Side-chain changes in a minibinder for a Geothrix MarR family regulator

The target, a MarR family winged helix-turn-helix transcriptional regulator from Geothrix (possibly one domain of it): MSLDLILQLHRATHRVGLFLAAWEPPLGVNQAEAHILAFLAQAGPSPIGAVHRAFAHKRSTLTGVLDRLEAKGWLAREAHPEDRRSTMLRLTPKGVKQATRVKEALAALGQALAEELSPHALAATSRCLEALEHAAERAGGGD

The starting 91-residue minibinder: MTAEEIVEEQKKLKKEFRRRFEADDLSQDEINSYQEKQAELFLELADKAEESGDEDTLKLLLRVGQQFMVYFGGNNGAGEEVESTYDRVLR

Computed backbone of the complex, before any changes:
């Protein structure tokens, strides 16, 4: 049961990536870029550590994604005025528009899912995903 | 308004907002006004969903709320209000 669920989640995540890649007009982002754009649109300006914790990417992978988003003019890195150790990540105005396009695509997928599931089943699914994240963090942190 | 009328008004406002947003034709005050109007429609629909318990009305509420979150959700009080409303109606 639990192993099958984890493997199923991996397949589902891959299919979400295929859905985004097929979106028209093209979004011009891979799945990691899309999710970071959507995260920053939801969270607002964020310390880079918060983004790292939210996505658990290897630091080199995250840096590469952020570099590409910045090169596209969608993301800006800023030093925090009161904490020079902090790098703040912020969407540019072009980045906000691009994140909105990504969120529209994700919302279209979410609406299709809502045609298949009751509202209460959707809420239960959200709780299951939260429990999985918590379990993975606890198990990975050791005793 | 009926649930269907609320949804049609929400769609109308969303289409108008999206067009102006893409054209950079909105001041911050105008953005806030659209957000307030959309929040009012969402809350009215939430009241109908809570009173009726009807699954179709609940599905409409989720659709309207998702569309609201695309444009207005996240780091503001309106997004928090949408999330708390879901918790109330779906409990």
């Amino acid at each position: 049961m639990s192993l099958d669920l984890i493997l199923q989640l991996h397949r589902a995540t891959h299919r979400v990536g295929l859905f985004l890649a097929a979106w028209e007009p093209p979004l011009g982002v891979n799945q990691a870029e899309a999710h970071i754009l959507a995260f920053l649109a939801q969270a607002g300006p964020s310390p880079i550590g918060a983004v790292h914790r939210a996505f658990a990417h290897k630091r080199s992978t995250l840096t590469g994604v952020l570099d590409r988003l910045e090169a596209k003019g969608w993301l800006a890195r800023e030093a925090h005025p009161e904490d020079r150790r902090s790098t703040m990540l912020r969407l540019t105005p072009k980045g906000v528009k691009q994140a909105t396009r990504v969120k529209e695509a994700l919302a279209a997928l979410g609406q299709a899912l809502a045609e298949e599931l009751s509202p209460h089943a959707l809420a239960a699914t959200s709780r299951c995903l939260e429990a999985l994240e918590h379990a993975a963090e606890r198990a990975g942190g050791g005793d | 308004m009926t649930a269907e009328e609320i949804v049609e008004e929400q769609k109308k406002l969303k289409k108008e907002f999206r067009r102006r947003f893409e054209a950079d034709d909105l001041s911050q005050d105008e953005i806030n006004s659209y957000q307030e109007k959309q929040a009012e429609l969402f809350l009215e629909l939430a009241d109908k969903a809570e009173e009726s318990g009807d699954e179709d009305t609940l599905k409409l509420l989720l659709r309207v709320g998702q569309q609201f979150m695309v444009y207005f959700g996240g780091n503001n009080g309106a997004g928090e209000e949408v999330e708390s409303t879901y918790d109330r109606v779906l409990r």

The site was a mostly helical stretch of the target from V96 to A123, plus a patch around Q42. It offered charged side chains such as K97, K103, E104 and E115, along with nonpolar surface at A107 and P119. The binder faced it mainly with helices 1 and 3, the loops after them and the end of helix 4.

Every structure and outcome here was computed, not measured, with shifts in binding read from how a structure prediction model rated each variant's interface. Each step made one change to the binder and was compared with the baseline, meaning the best design up to that point.

Step 1. R to D at position 18, in helix 1, replaced an arginine that formed a salt bridge with the target's E104. This was predicted to diminish binding sharply. The model could no longer place the binder with confidence, probably because a pair of opposite charges had become two acids facing each other.

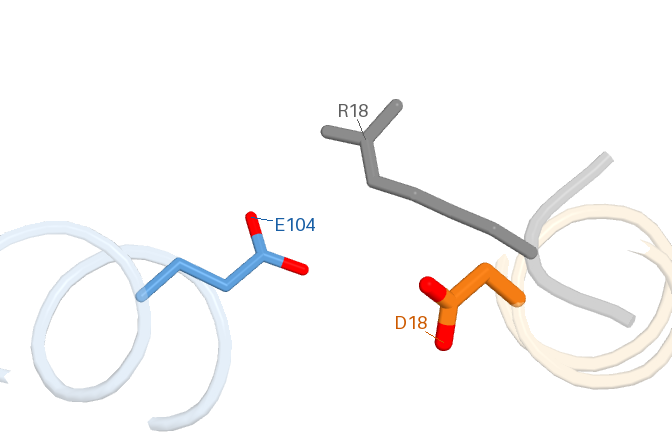
R to D at position 18 near E104, with the old side chain in gray, the new one in orange and target residues in blue. In every panel, a dashed line is a polar contact in that particular model; a bond that most other predictions lack is treated as absent in the text.

Step 2. Q66, in helix 3, rested against the target's A107, and the change was Q to Y at position 66. The modelled interaction got much weaker, and no reliable arrangement of the two chains emerged. A rigid ring may have been too bulky to lie against the target helix where a flexible glutamine had fitted.

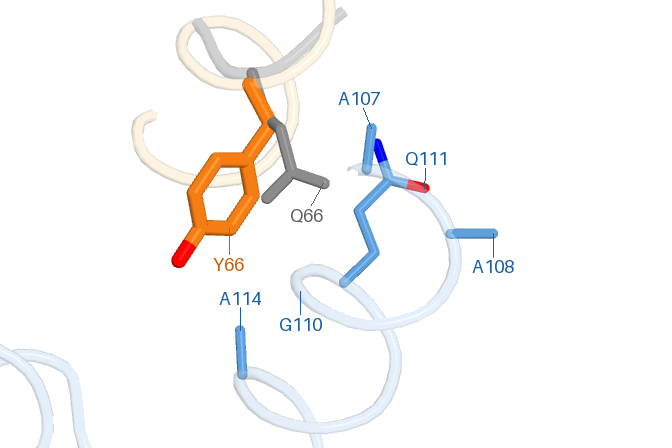
Q to Y at position 66, with the target's A107, G110, Q111 and A114.

Step 3. L to K at position 90, at the end of helix 4, swapped out a leucine that lay against the target's P119. It was expected to hurt a great deal. The binder's placement became uncertain; a proline ring offers a charged amine nothing to pair with, so leucine was plausibly the more suitable neighbor.

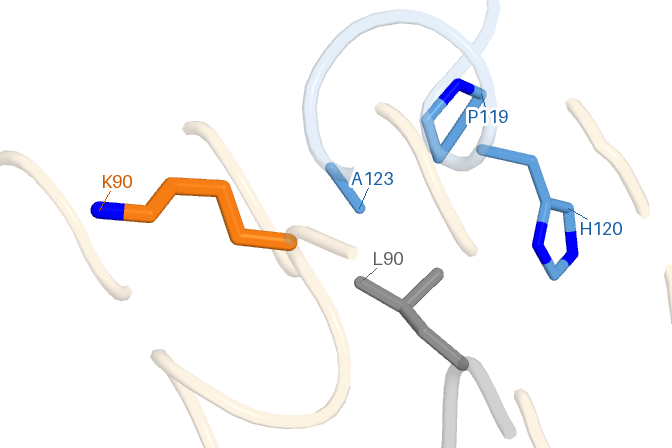
L to K at position 90, overlaid on the earlier pose beside the target's P119, H120 and A123.

Step 4. The binder's loop residue N75 made a backbone-to-backbone hydrogen bond with the target's Q42. With N to T at position 75, predicted binding fell steeply and the model settled on no clear complex. Threonine has the same backbone groups, but its branched side chain may have disfavored the loop shape that presented them.

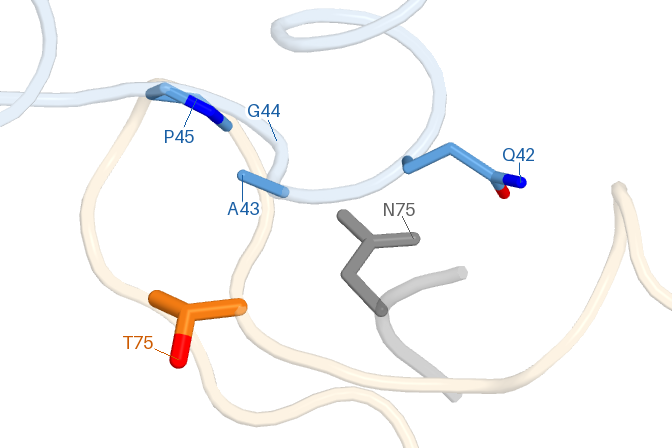
N to T at position 75, overlaid on the earlier pose near the target's Q42, A43, G44 and P45.

Step 5. Q to F at position 67 altered a helix 3 residue that only grazed the target's A107 and Q111. The modelled interaction became far weaker. There was no trustworthy pose to inspect, and such light original contacts did not explain the loss, though the ring may have crowded the two helices.

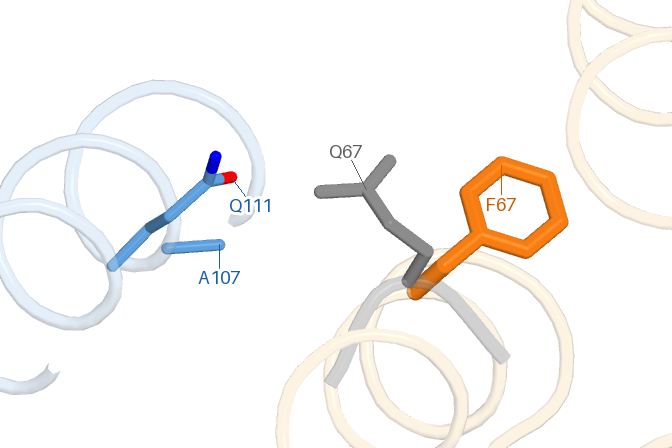
Q to F at position 67, with the target's A107 and Q111.

Step 6. In the loop after helix 1, the binder's D24 formed a salt bridge with the target's K97. D to L at position 24 was predicted to diminish binding greatly, leaving the docking in doubt. Leucine cannot pair with a lysine's charge, which was the likely cost.

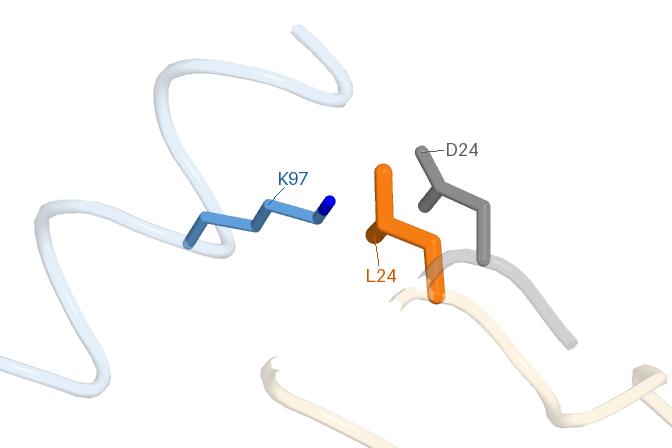
D to L at position 24, overlaid on the earlier pose next to the target's K97.

Step 7. K to P at position 59 changed a helix 3 lysine that leaned on the target's P119. The change was expected to hurt badly, and the model found no convincing way to dock the variant. Proline removed the long side chain and, lacking a backbone NH, probably disturbed the helix too.

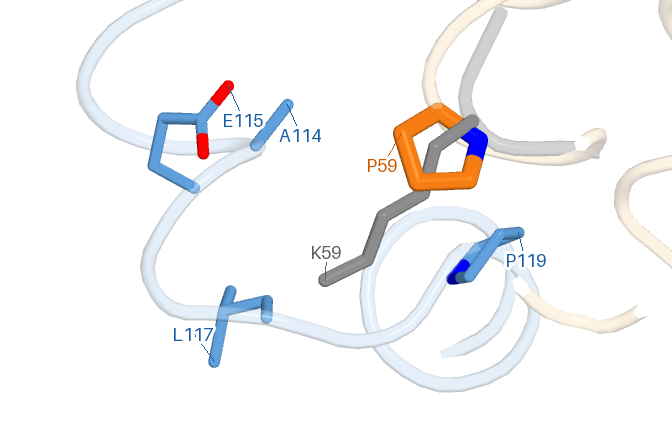
K to P at position 59, overlaid on the earlier pose with the target's A114, E115, L117 and P119.

Step 8. Y71, in helix 3, sat against the target's T100 and E104 and hydrogen-bonded to E104. Y to F at position 71 took away only its hydroxyl. The modelled interaction got much weaker, with no dependable pose remaining. That suggested the hydrogen bond to the glutamate was an important anchor.

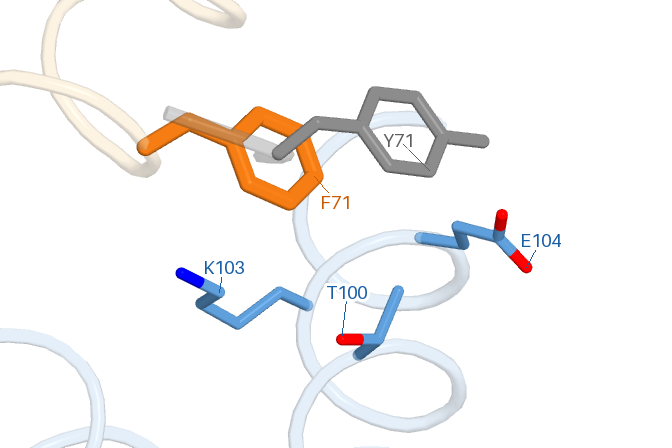
Y to F at position 71, overlaid on the earlier pose with the target's T100, K103 and E104.

Step 9. K to S at position 59 revisited the lysine lying on the target's P119. This was predicted to diminish binding, though less than proline had, and the binder's position was again uncertain. Both replacements lacked lysine's long carbon chain and its charge, so either might have mattered, with proline perhaps adding backbone strain.

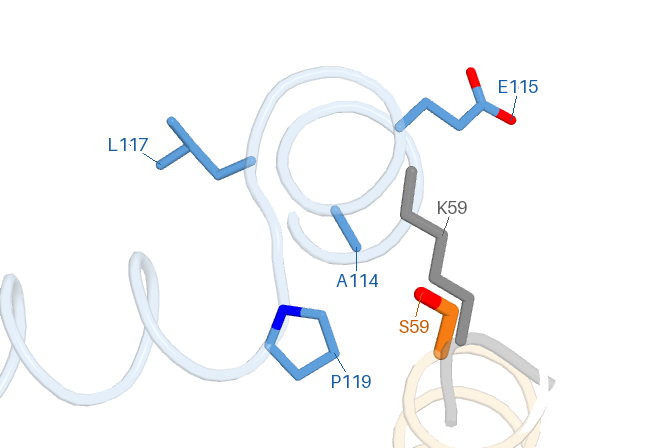
K to S at position 59, with the target's A114, E115, L117 and P119.

Step 10. G to L at position 74 added a side chain in the loop after helix 3, where glycine had just brushed the target's Q42. Predicted binding stayed about the same, so the baseline was retained. The leucine made no consistent contact with the target and apparently had little to gain or disrupt.

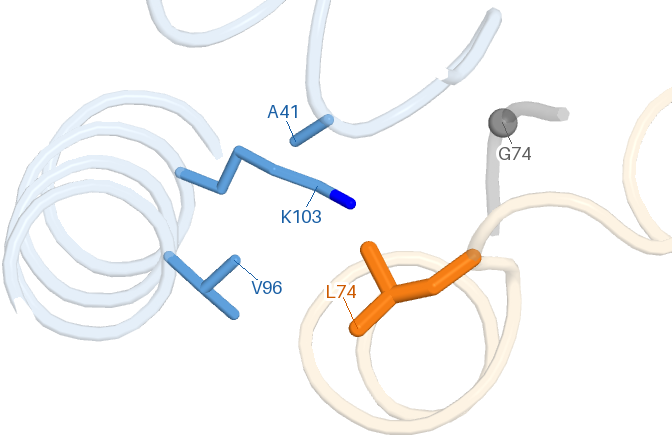
G to L at position 74, with the old binder overlaid on the new pose near the target's A41, V96 and K103.

Step 11. Next door in the binder, G73 lightly touched the target's A41 and Q42. G to S at position 73 left the modelled interaction essentially unchanged and was not kept. The serine did hydrogen-bond to the target's K103, but an exposed bond to a flexible lysine may be worth little more than the water it displaces.

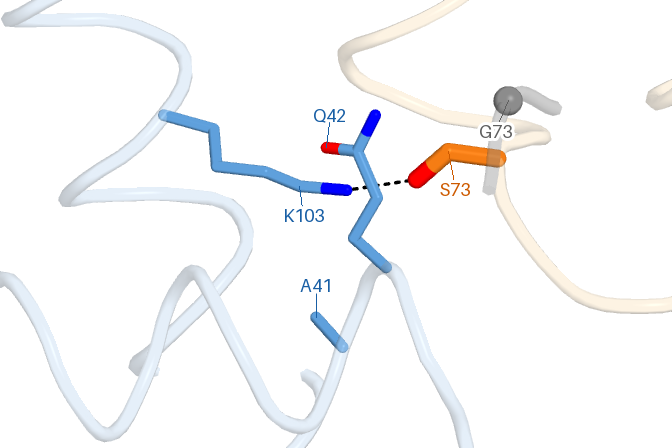
G to S at position 73, with the target's A41, Q42 and K103.

Step 12. R to Y at position 63, in helix 3, replaced an arginine that lay against the target's Q111 and formed a salt bridge with its E115. The change was predicted to boost binding, and this variant became the baseline. The tyrosine only skimmed Q111 and the salt bridge was gone, so the direct contacts did not account for the gain. Possibly the ring let helix 3 settle differently against the target.

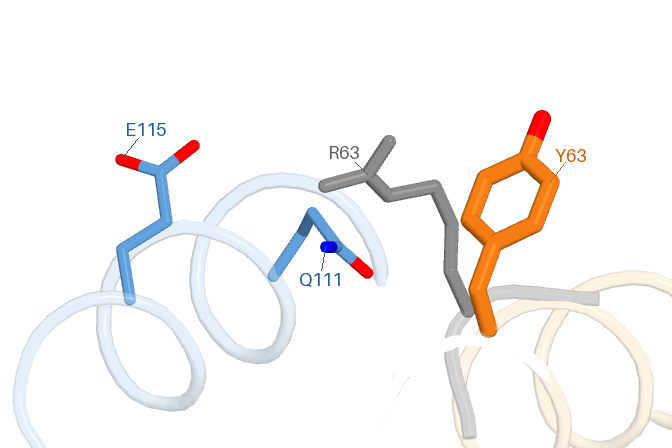
R to Y at position 63, with the target's Q111 and E115.

Step 13. On the new baseline, L to A at position 62 trimmed a helix 3 leucine that packed against the target's P119. It was expected to hurt. Alanine hardly reached the proline, and although the binder's Y63 moved more firmly onto the target's Q111, its Q66 lost a hydrogen bond to the backbone of the target's A107. Less nonpolar cover for P119 was a plausible cause.

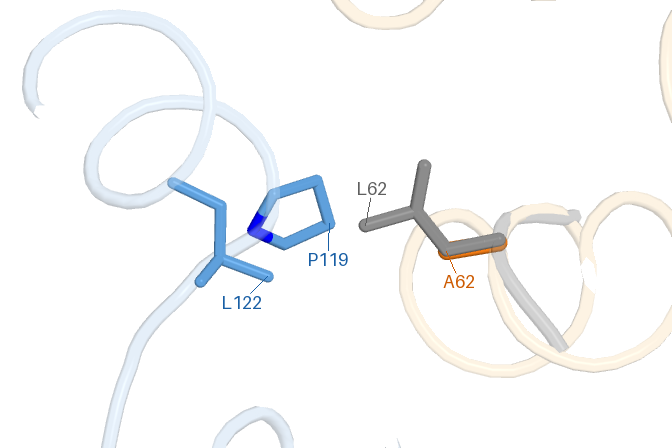
L to A at position 62, with the target's P119 and L122.

Step 14. In this baseline the binder's L90 made only glancing contact with the target's P119 and H120. After L to Y at position 90, the modelled interaction got weaker. The tyrosine did pack on P119, and the binder's Y63 on the target's Q111, but the hydrogen bond from the binder's Q66 to the target's A107 backbone disappeared. The larger ring may have made its contact by nudging the rest of the interface out of place.

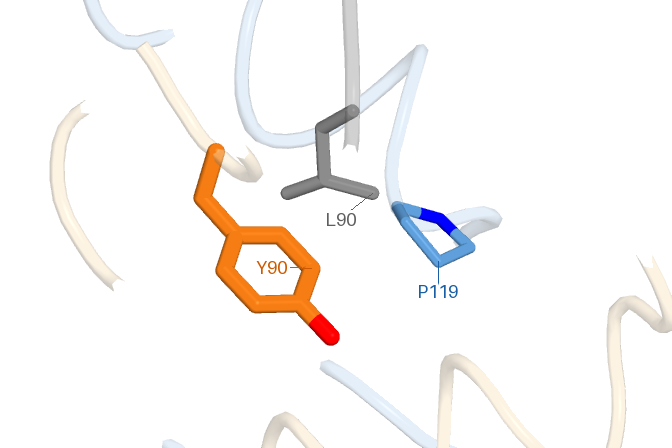
L to Y at position 90, with the old binder overlaid on the new pose at the target's P119.

Step 15. G to K at position 65 changed a glycine within helix 3 that had no regular contact with the target. It was predicted to boost binding strongly and was carried forward alongside Y63. The lysine made no lasting target contact either, but the interface shifted. The binder's L90 now packed on the target's H120 and made a backbone hydrogen bond with it. Meanwhile the binder's E55 and L62 stopped packing on the target's P119, and its Q66 lost the bond to the target's A107. Glycine is a poor helix former, so the lysine may have acted indirectly by steadying helix 3.

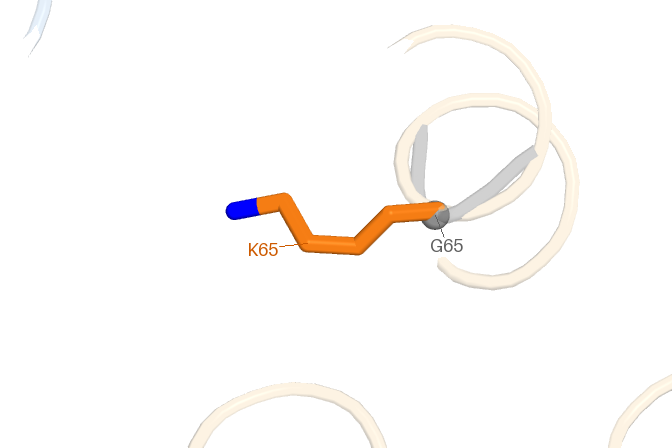
G to K at position 65, with no target residue near enough to be drawn.

Step 16. R to K at position 18 exchanged an arginine that both packed on the target's E104 and formed a salt bridge with it. Predicted binding hardly moved, and the baseline kept its arginine. Lysine preserved that bridge, although another, between the binder's E22 and the target's R101, was lost. Taken with step 1, this suggested that positive charge mattered more here than the exact side chain.

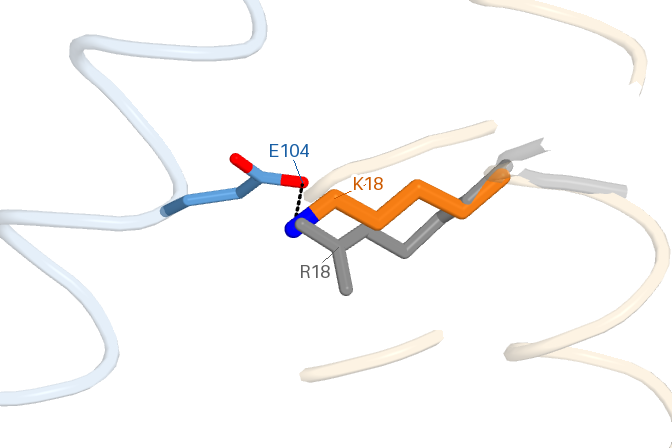
R to K at position 18, with the target's E104.

Step 17. D to W at position 24 again replaced the aspartate paired with the target's K97. This was predicted to diminish binding. Tryptophan lay against the target's P93 and K97, and the binder's E55 regained its packing on the target's P119. As with leucine, a nonpolar side chain seemed a poor trade for the salt bridge.

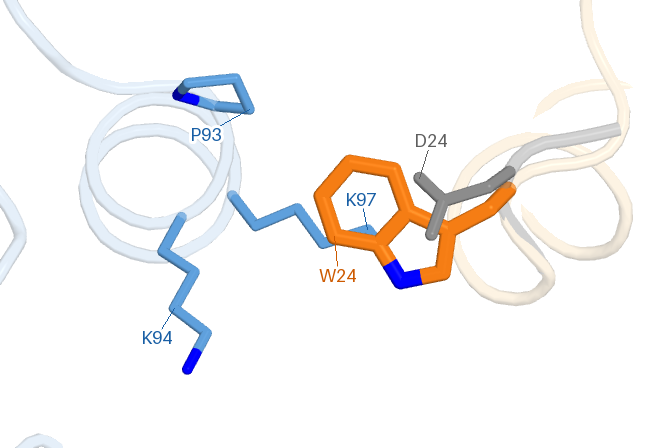
D to W at position 24, with the target's P93, K94 and K97.

Step 18. G to F at position 73 put a ring on the loop glycine that faintly contacted the target's A41 and Q42. The modelled interaction got far weaker. The phenylalanine reached the target's V96 and the binder's F21 packed on the target's T100, but the binder's Y71 no longer packed on the target's E104, and its E22 lost the bridge to the target's R101. Since serine had been tolerated, bulk was the likely problem, displacing the nearby Y71.

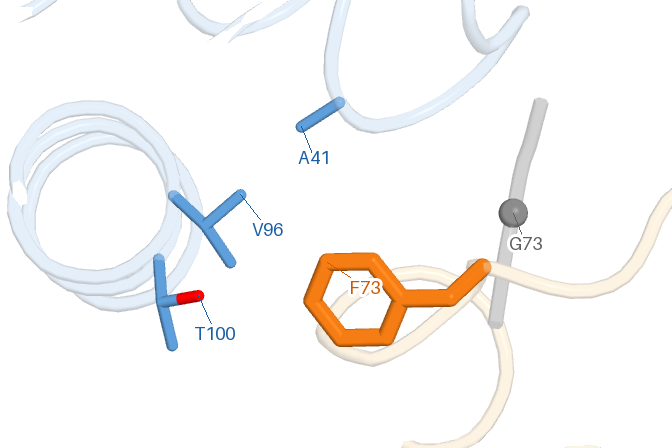
G to F at position 73, with the old binder overlaid on the new pose near the target's A41, V96 and T100.

Step 19. Y to F at position 71 was repeated on the current baseline, where the tyrosine still packed on the target's T100 and E104 and hydrogen-bonded to E104. It was expected to hurt, though less severely than in step 8. The ring kept both packing contacts, while the hydrogen bond went, as did the salt bridge from the binder's E22 to the target's R101. Step 16 had lost that bridge with little effect, which pointed to the missing hydroxyl as the main cost.

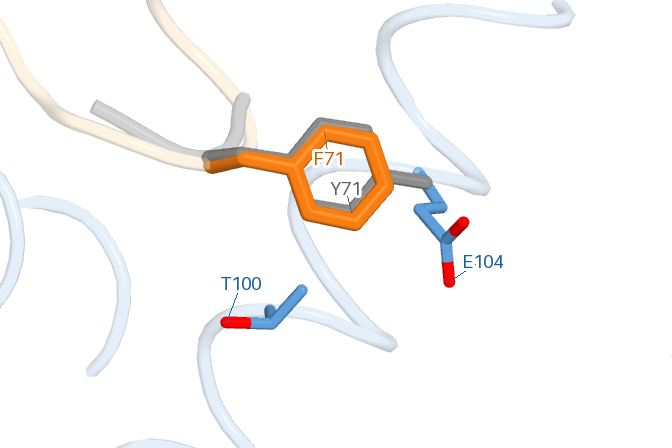
Y to F at position 71, with the target's T100 and E104.

The best design was the one from step 15, carrying R to Y at position 63 and G to K at position 65. Its interface was modelled with confidence, and it was predicted to bind much more strongly than the starting design.

Its sequence: MTAEEIVEEQKKLKKEFRRRFEADDLSQDEINSYQEKQAELFLELADKAEESGDEDTLKLLLYVKQQFMVYFGGNNGAGEEVESTYDRVLR

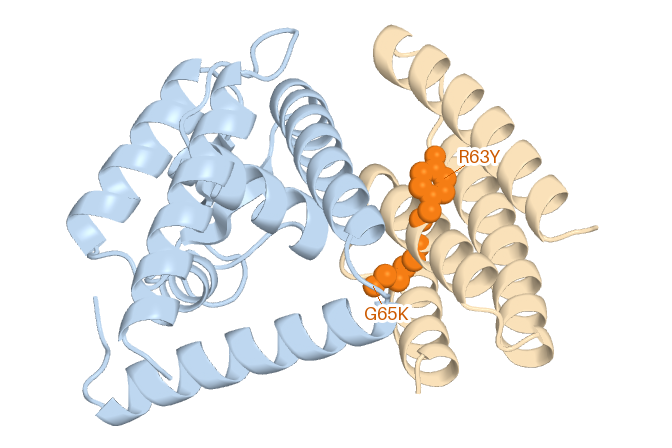
The whole final complex, with the target in pale blue, the binder in pale orange and the side chains that differ from the start as orange spheres.

For this target, the predictions favored matching its charged residues first. The target's E104 was best served by a positive side chain at binder position 18, either R or K, and by Y71 with its hydroxyl intact. The target's K97 called for the acid at binder position 24. Backbone hydrogen bonds linked the binder's M69 and V70 to the target's K103, and its N75 to the target's Q42, with asparagine preferred over threonine there.

At the other end, the binder's L58, K59 and L90 covered the target's P119, with L90 also engaging its H120. The predictions preferred lysine to serine or proline at 59, leucine to lysine or tyrosine at 90 and, when tested, leucine to alanine at 62. Along helix 3 they favored tyrosine at 63, which ended up packed on the target's Q111, and lysine over glycine at 65, despite its lack of target contact.

The changes they argued against were an acid at binder position 18, nonpolar side chains at 24, and aromatic rings at 66, 67 or 73. Several variants gained a contact and still had weaker predicted binding, so a new contact was best judged together with what it cost elsewhere.